# Designing a nanobody against an anti-sigma factor antagonist

Target, anti-sigma factor antagonist: MSFRVQREGPRVQLSGTVEHASAVAAREALVRALDGLSGEVVLELSGLESASSVSISVLLRVMAEADRRKLELRLESMPRRLFEMARVSGLDSILPIESLSG

Starting nanobody, numbered straight along the chain: QVQLVESGGGSVQPGGSLRLSCVVSGYTSGIKYIGWFRQVPGKGLEWVSGITWKTGTTYYADSVKGRFTISQDNAKNTVYLQMNSLKPEDTAMYYCAAIGPSPSGSGVSFYWGKGTQVTVSS

Here is the predicted structure of the unmutated complex.
């Protein structure tokens, strides 16, 4: 089970599955994808299939790093299952969620 | 700056109980939420429970619901995690974290403690 991080300019796509075994690698790949960026950055999530406490924690860590770098990170096309995880965790109003997907 | 200090960790047998404390100090005006997270070496950080700062609405991961209780003492700026019916799977380093909108309005501010170890073994 695996994830993929792809970057095109200020858009970073995270897809696949993030679990306990891959969470550190996923966080590190996302942080590296922020290298050299400035201003607004979009983290596109439509392909993310996991919706767990681990997935939310990875997103929180990446957003905190983006804030440290003075980047304006937005979350785009968040899958509804992941959004529901954020909502039941009480984090839905804190996260910079731009849009949801299907 | 916000500082968080966890305490209350230790070793217990399966079925035992521990109460973790998280003392929050410093510049707290931007905090919206305090969360407990846990991490086993080599694995990802896992959200466990959360509470809205001062207003006290509580949230729990399914894996701990019914066994753990998060609470806060507003007068002491302290958040607690009462952990009952502990299982070996609960063994981890436990961190509290303060979370809120970035002052710049563009992201999330996130402050961590150093963690407190919980070990559940026979």
């Amino acid at each position: 089970m695996s994830f993929r991080v792809q970057r095109e300019g200020p858009r970073v796509q995270l897809s696949g599955t993030v679990e306990h075994a891959s969470a550190v690698a996923a966080r590190e790949a996302l942080v590296r994808a922020l290298d050299g960026l400035s201003g607004e950055v979009v983290l596109e999530l439509s392909g993310l299939e996991s919706a767990s406490s681990v997935s939310i924690s990875v997103l929180l860590r990446v957003m905190a790093e983006a804030d440290r770098r003075k980047l304006e990170l937005r979350l785009e096309s968040m899958p509804r299952r992941l959004f529901e995880m954020a909502r039941v965790s009480g984090l839905d109003s804190i996260l910079p969620i731009e849009s949801l997907s299907g | 700056q916000v500082q968080l200090v966890e305490s209350g960790g230790g070793s217990v047998q399966p079925g035992g109980s521990l109460r973790l404390s998280c003392v929050v100090s410093g510049y707290t005006s931007g905090i919206k939420y305090i969360g407990w997270f846990r991490q086993v070496p080599g694995k990802g950080l896992e959200w466990v429970s959360g509470i809205t700062w001062k207003t006290g609405t509580t949230y729990y991961a399914d894996s701990v619901k019914g066994r753990f209780t998060i609470s806060q003492d507003n007068a002491k700026n302290t958040v607690y995690l009462q952990m009952n019916s502990l299982k070996p799977e609960d063994t981890a380093m436990y961190y509290c974290a303060a979370i809120g909108p970035s002052p710049s309005g563009s992201g999330v501010s996130f402050y961590w403690g150093k963690g407190t170890q919980v070990t559940v073994s026979s």

Nothing here was tested at the bench: the structures and every effect on binding are a model's predictions.

## Y59N

Problem: Y59, in CDR2, lays its aromatic ring on the target's S89 and G90, where a helix runs into a loop. What happens if a small polar asparagine replaces it?

Solution: The predicted effect is negative, and the starting design remains the running best. N59 makes a side-chain H-bond to the backbone of the target's V88 and touches V88 and S89, but contact with G90 goes. Binder residues E46, W47 and V108 also lose packing on the target's H20, S53 and M63. The likely reason is that one H-bond does not repay the lost ring.

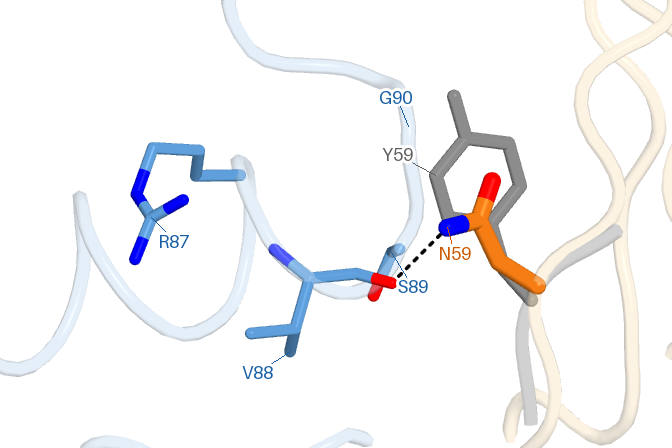
Close-up of Y59N, with the old side chain in gray, the new one in orange and the target's R87, V88, S89 and G90 in blue. Dashes in these pictures mark polar contacts in a single prediction; the discussion ignores those that don't recur across predictions.

## S109K

Problem: S109, in CDR3, only grazes the target's D67, an acidic helix residue. What does a lysine do there?

Solution: Here the predicted effect is positive, and this design becomes the running best. K109 packs on D67 and forms a salt bridge with it, where the short serine had almost no contact. Opposite charges attract, which probably explains the gain. Nearby, V108 also picks up packing on the target's I94.

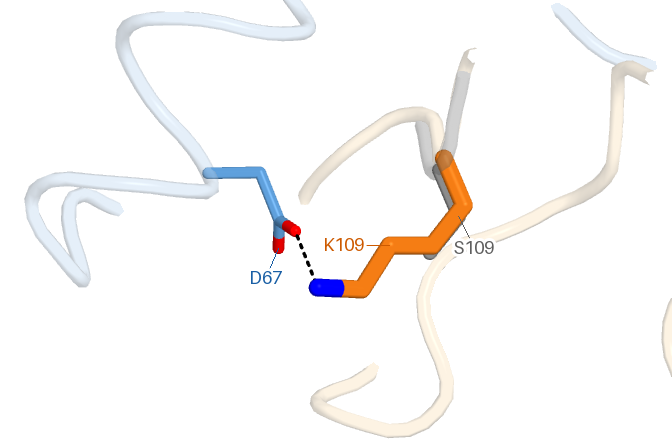
Close-up of S109K with the target's D67.

## P101K + V108I

Problem: Two CDR3 positions change together. P101 sits at the edge of the target's I94 with little contact, while V108 packs on the target's M63 and I94. Do a lysine at 101 and a larger isoleucine at 108 help?

Solution: They do as a pair: the predicted effect is positive, and the design is carried forward as the running best. K101 H-bonds through its side chain to the backbone of the target's S93 and packs on I94. I108 keeps both of valine's contacts and adds L95. Longer side chains probably reach more of this surface, though the pair alone cannot show which edit matters more.

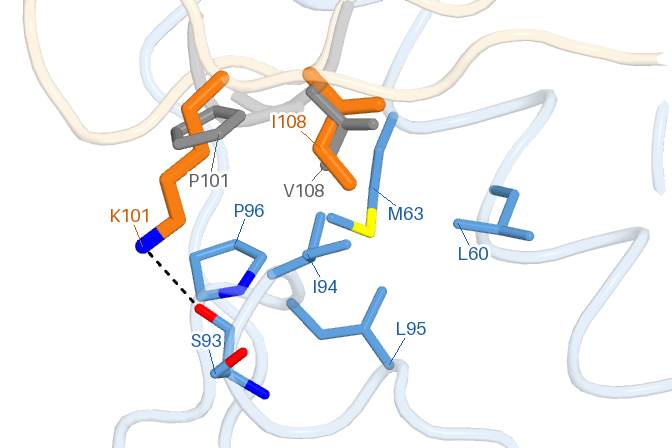
Close-up of P101K and V108I with the target's L60, M63, S93, I94, L95 and P96.

## S104A + G107M

Problem: S104 and G107, both in CDR3, lie near the target's E72 and D67 without firm contact. Could alanine at 104 and a long, greasy methionine at 107 make more of them?

Solution: No, the predicted effect is negative, and the running best stays. A104 has no steady contact, and M107 merely skims D67 and L71. Elsewhere, W47 loses a backbone H-bond to the target's S53, K101 its packing on I94, and I108 its packing on M63. Methionine offers nothing to pair with a charged neighbor like D67, a plausible part of the cause, but the two edits are not separated.

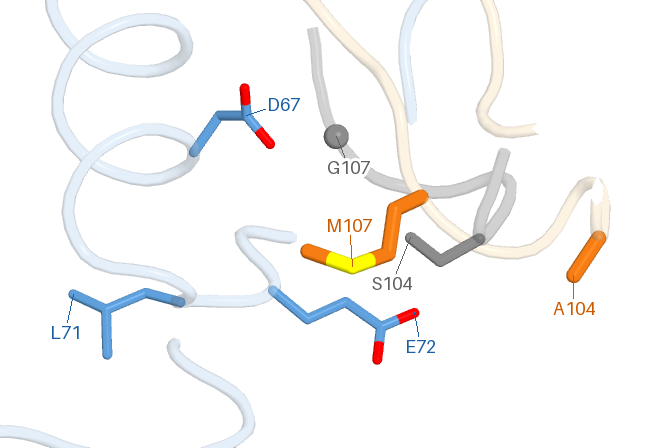
Close-up of S104A and G107M with the target's D67, L71 and E72.

## Y59S + I99Y

Problem: This design shrinks Y59 to serine in CDR2 and enlarges I99, a CDR3 residue packed on the target's L60, to tyrosine. Can a ring at 99 make up for the one removed at 59?

Solution: The predicted effect is strongly negative, so the running best is unchanged. S59 H-bonds to the backbone of the target's V88 and still touches S89, but loses G90. Y99 leaves L60 for L91 and I94, while Y33 loses packing on L91, L45 on S57 and K109 on D67. Bulky tyrosine may fit poorly where isoleucine sat, yet the blame cannot be divided between the edits.

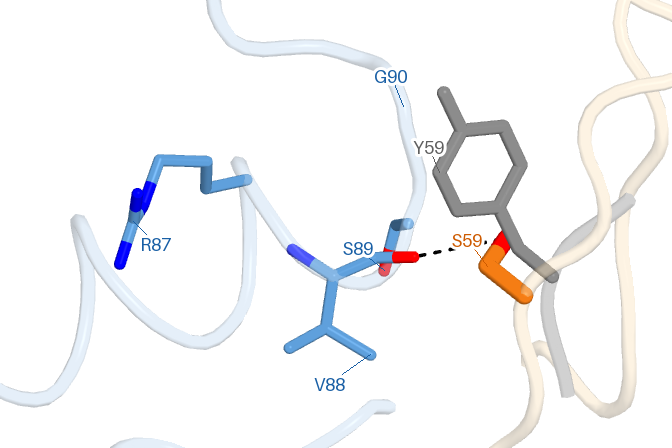
Close-up of Y59S with the target's R87, V88, S89 and G90.

## S104Y + G105T

Problem: S104 brushes the target's E72, and its CDR3 neighbor G105 has no steady contact. What do a large tyrosine and a threonine bring?

Solution: The predicted effect is close to neutral, and the running best is kept. Y104 finds no steady partner on the target, and T105 only brushes E72. With so little contact before or after, a flat result is unsurprising.

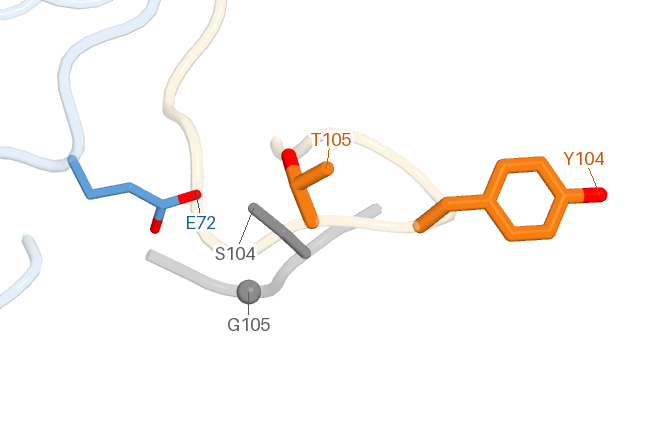
Close-up of S104Y and G105T, the old binder laid onto the new pose, with the target's E72.

## S106T

Problem: S106, in CDR3, H-bonds through its side chain to the target's E72 and R74. Does threonine, which keeps the hydroxyl and adds a methyl, serve as well?

Solution: Almost no change is predicted, and the running best stays in place. T106 loses both H-bonds and merely grazes E72. The contacts alone would suggest a loss, so those bonds, exposed to competing water, perhaps count for little in the prediction.

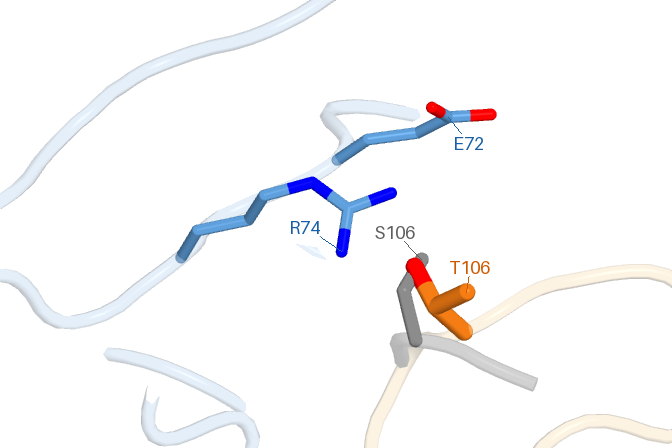
Close-up of S106T with the target's E72 and R74.

## K32M + G107R

Problem: K32, in CDR1, packs on the target's I94, and G107, in CDR3, lies near D67. One becomes an uncharged methionine, the other a long, positive arginine. What follows?

Solution: The predicted effect is negative, and the running best holds. M32 still packs on I94. R107 gains a good deal: a salt bridge with the target's E72, side-chain H-bonds to the backbone of K70 and L71, and packing on K70. But W47 loses its backbone H-bond to S53, I99 its packing on L60, and K101 its packing on I94. Perhaps a side chain this large costs the rest of the interface more than it adds; the pair leaves that open.

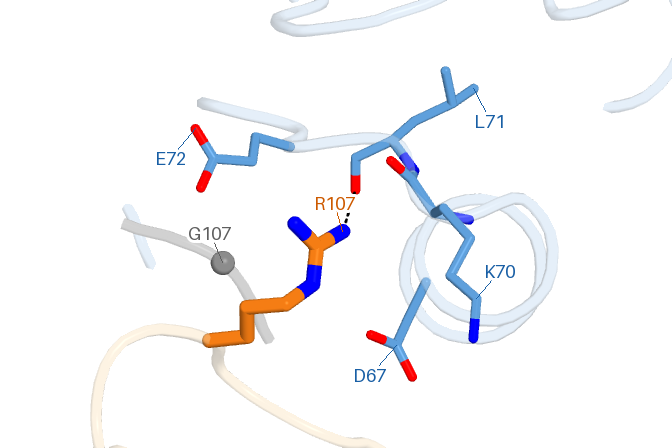
Close-up of G107R, the old binder laid onto the new pose, with the target's D67, K70, L71 and E72.

## Y59H + I108L

Problem: Histidine at 59 keeps a ring, though a smaller and more polar one. Leucine at 108 keeps isoleucine's size but branches differently. Do these near relatives pass?

Solution: Not as a pair: the predicted effect is negative, and the running best remains. H59 covers the target's V88, S89 and G90 and H-bonds to the backbone of V88. L108 holds only M63, losing I94 and L95. Leucine's different shape may suit this greasy patch less well, but histidine could share the blame.

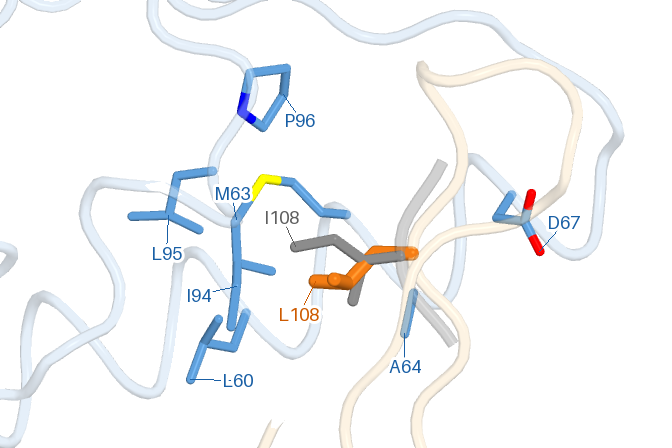
Close-up of I108L with the target's L60, M63, A64, D67, I94, L95 and P96.

## Y33V

Problem: Y33, in CDR1, packs on the target's G90, L91 and I94 and H-bonds through its side chain to the backbone of S89. Is a small greasy valine enough?

Solution: Far from it; the predicted effect is strongly negative, and the running best stands. V33 touches only I94. Valine has neither the ring to cover the loop nor a hydroxyl to H-bond, which fits the size of the drop.

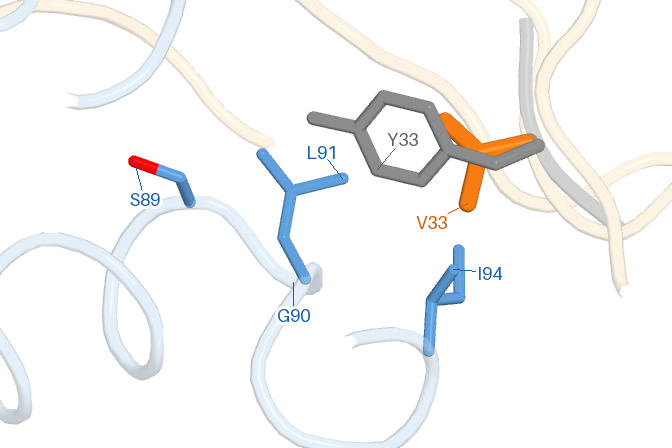
Close-up of Y33V with the target's S89, G90, L91 and I94.

## Y59Q

Problem: Glutamine at 59 is polar like asparagine but longer. Does the extra reach restore what tyrosine does on the target's S89 and G90?

Solution: It does not: a strongly negative effect is predicted, and the running best is retained. Q59 packs on V88, S89 and G90, so local contact looks intact. Yet E46 loses the target's H20, and W47 loses packing on S53 and a backbone H-bond to S57. A flexible polar chain is probably a poor substitute for a flat aromatic ring.

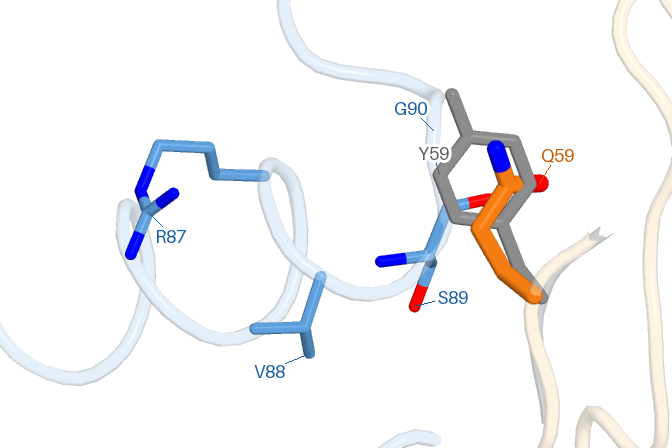
Close-up of Y59Q with the target's R87, V88, S89 and G90.

## S102P

Problem: S102 sits in CDR3, just within reach of the target's D67. What does a rigid proline do at this point in the loop?

Solution: The predicted effect is negative, and the running best does not change. P102 has no steady contact, and losses appear elsewhere: W47 on the target's S53, I99 on L60 and K101 on I94. Proline restricts the backbone, so it may disturb how the loop settles.

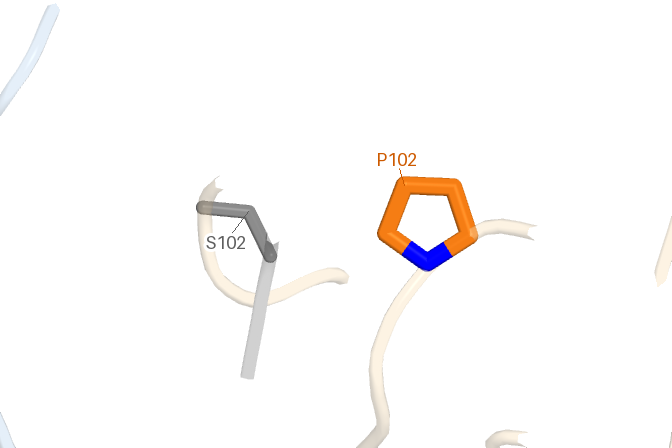
Close-up of S102P, the old binder laid onto the new pose, with no target residue close enough to be drawn.

## K101E

Problem: K101 H-bonds to the backbone of the target's S93 and packs on I94. What if its charge is reversed with glutamate?

Solution: The effect is predicted to be negative, leaving the running best as it was. E101 keeps no steady contact, and E46, W47 and I108 lose packing on the target's H20, S53 and M63. Glutamate is shorter as well as oppositely charged, so it probably cannot replace lysine's reach.

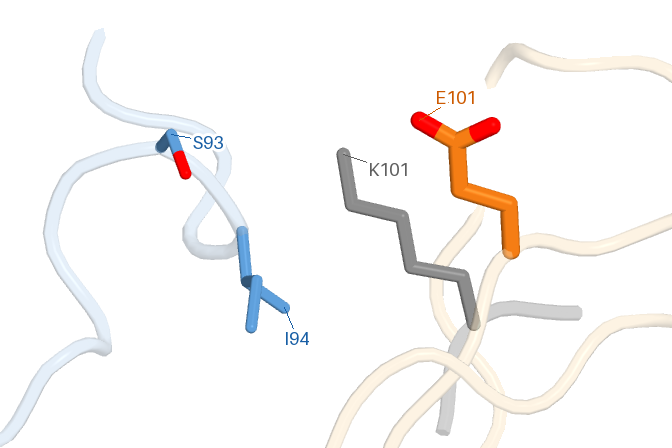
Close-up of K101E with the target's S93 and I94.

## G105T + F110L

Problem: Threonine returns at 105, now beside an unchanged S104. With it, F110, a CDR3 ring packed on the target's L60 and R61, becomes a slimmer leucine. What does this pairing do?

Solution: The predicted effect is positive, and this design becomes the running best. T105 H-bonds to the target's D67 and packs on K70. L110 keeps L60 and R61 and adds A64. W47 gains a backbone-to-backbone H-bond with S53, S106 a backbone H-bond to E72, and I108 packing on L60. Leucine may simply fit the helix more closely, but neither edit is tested alone here.

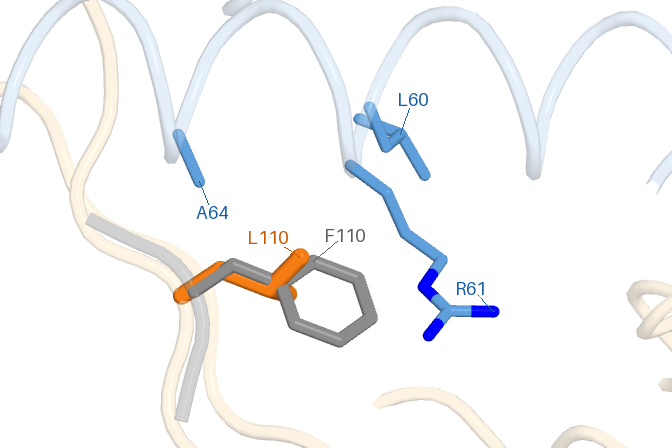
Close-up of F110L with the target's L60, R61 and A64.

## Y59D

Problem: Does a short, negatively charged aspartate work at 59, against the target's S89 and G90?

Solution: The predicted effect is strongly negative, and the running best stays. D59 packs on V88 and S89 but loses G90. I99 gains I94, while E46 loses V54, W47 its backbone pairing with S53, and K101 its H-bond to the backbone of S93. A small charged group probably cannot do an aromatic ring's work.

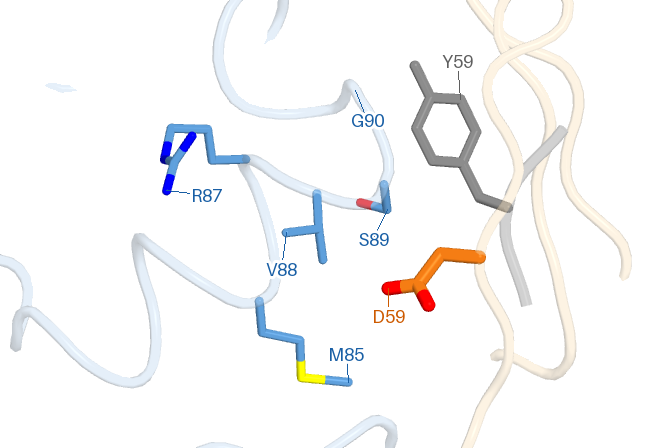
Close-up of Y59D with the target's M85, R87, V88, S89 and G90.

## Y33N + S102R

Problem: Asparagine replaces the CDR1 ring at 33, while arginine replaces S102, which H-bonds to the target's D67. Can a new charge offset a missing ring?

Solution: Apparently not; the predicted effect is negative, and the running best is kept. R102 does form a salt bridge with D67, but T105 loses its contacts with D67 and K70. N33 H-bonds to the backbone of G90 and packs only on I94. The lost aromatic surface probably outweighs the added charge pair, though the edits are not separated.

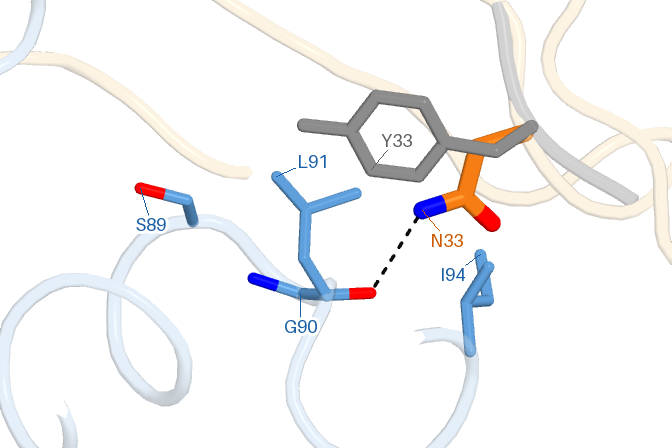
Close-up of Y33N with the target's S89, G90, L91 and I94.

## Y33R + I99H

Problem: Arginine at 33 is long and charged; histidine at 99 is more polar than the isoleucine that packs on the target's L60. How does the interface take both?

Solution: Badly, with a strongly negative predicted effect; the running best is unchanged. The model cannot place this variant reliably, so its contacts cannot be read. Swapping two largely greasy contacts for polar or charged groups is a plausible cause, but the structure cannot confirm it.

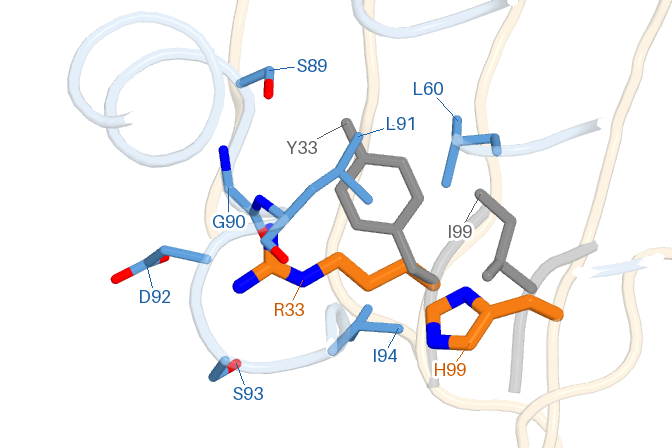
Close-up of Y33R and I99H, the variant laid onto the earlier design's pose, with the target's L60, S89, G90, L91, D92, S93 and I94.

## Y59F + S106A

Problem: Phenylalanine keeps tyrosine's ring at 59 but drops the hydroxyl. Alanine at 106 removes the side chain that H-bonds to the target's E72. Are these hydroxyls needed?

Solution: Seemingly not, as the predicted effect is roughly neutral; the running best stays. F59 packs on S89 and G90 just as tyrosine does. A106 loses both H-bonds to E72 and grazes P96, while T105 gains packing on D67, L71 and E72. The preserved ring probably explains the tolerance at 59.

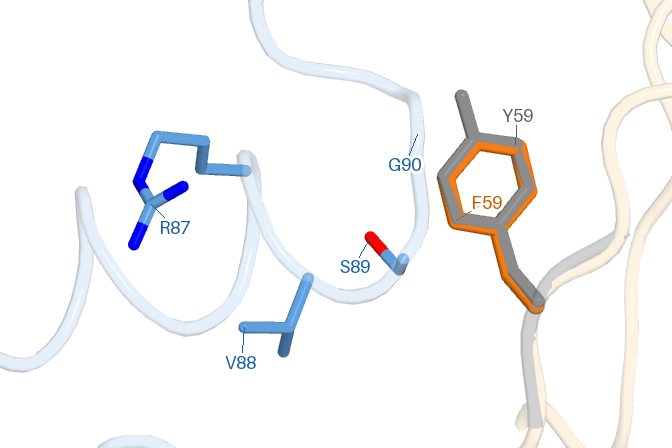
Close-up of Y59F with the target's R87, V88, S89 and G90.

## I99L + T105H

Problem: Leucine at 99 is a close cousin of isoleucine, and histidine at 105 is a bulkier polar group than threonine. Do they keep hold of the target's L60 and D67?

Solution: Only partly, and the predicted effect is negative, so the running best remains. L99 still packs on L60. H105 loses D67 and K70, leaving a backbone H-bond to E72, while S104 gains an H-bond to D67. W47 loses its backbone pairing with S53, and L110 its packing on L60. Histidine's bulk may suit this spot less than compact threonine, but the pair does not prove it.

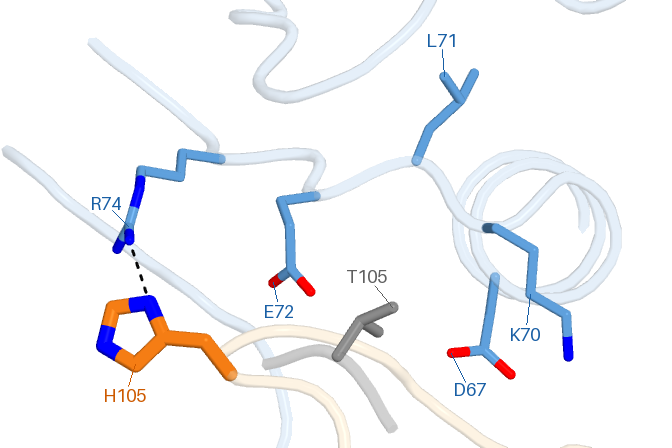
Close-up of T105H with the target's D67, K70, L71, E72 and R74.

## The overall best design

The best design is the one reached with G105T + F110L. It also carries S109K, P101K and V108I, and its predicted binding is far better than the starting design's.

Final sequence: QVQLVESGGGSVQPGGSLRLSCVVSGYTSGIKYIGWFRQVPGKGLEWVSGITWKTGTTYYADSVKGRFTISQDNAKNTVYLQMNSLKPEDTAMYYCAAIGKSPSTSGIKLYWGKGTQVTVSS

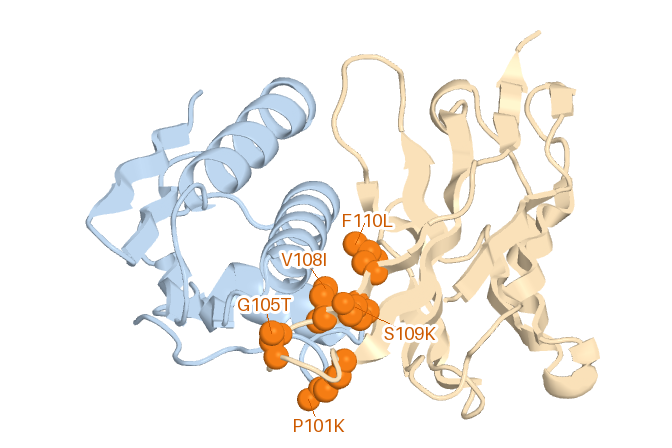
The whole final complex, target in pale blue and binder in pale orange, with the side chains that differ from the start as orange spheres.

## What this target wants from a binder

The predictions favor aromatic rings at 33 and 59, over the target's S89 to I94 stretch. At 59, phenylalanine appears to do as well as tyrosine, while N and Q fail alone, as does D; S and H also fail, but in pairs. At 33, tyrosine beats valine outright, and N and R do no better in company.

Facing the target's D67, a lysine at 109 is favored. Positive charge is not a general remedy, though: designs with arginine at 102 or 107 lose ground despite new salt bridges. Lysine at 101 suits the S93 and I94 edge, and glutamate there does not.

Against the helix around L60, M63 and A64, the best design uses greasy side chains: I at 99 and 108, L at 110. No replacement at 99 helps, though each was tried only in a pair. The gains with I108 and L110 also came in pairs, as did the one with T105.

Position 106 looks tolerant, and proline at 102 is best avoided. Above all, a new H-bond or salt bridge is not enough if it costs an aromatic ring or loosens contacts elsewhere.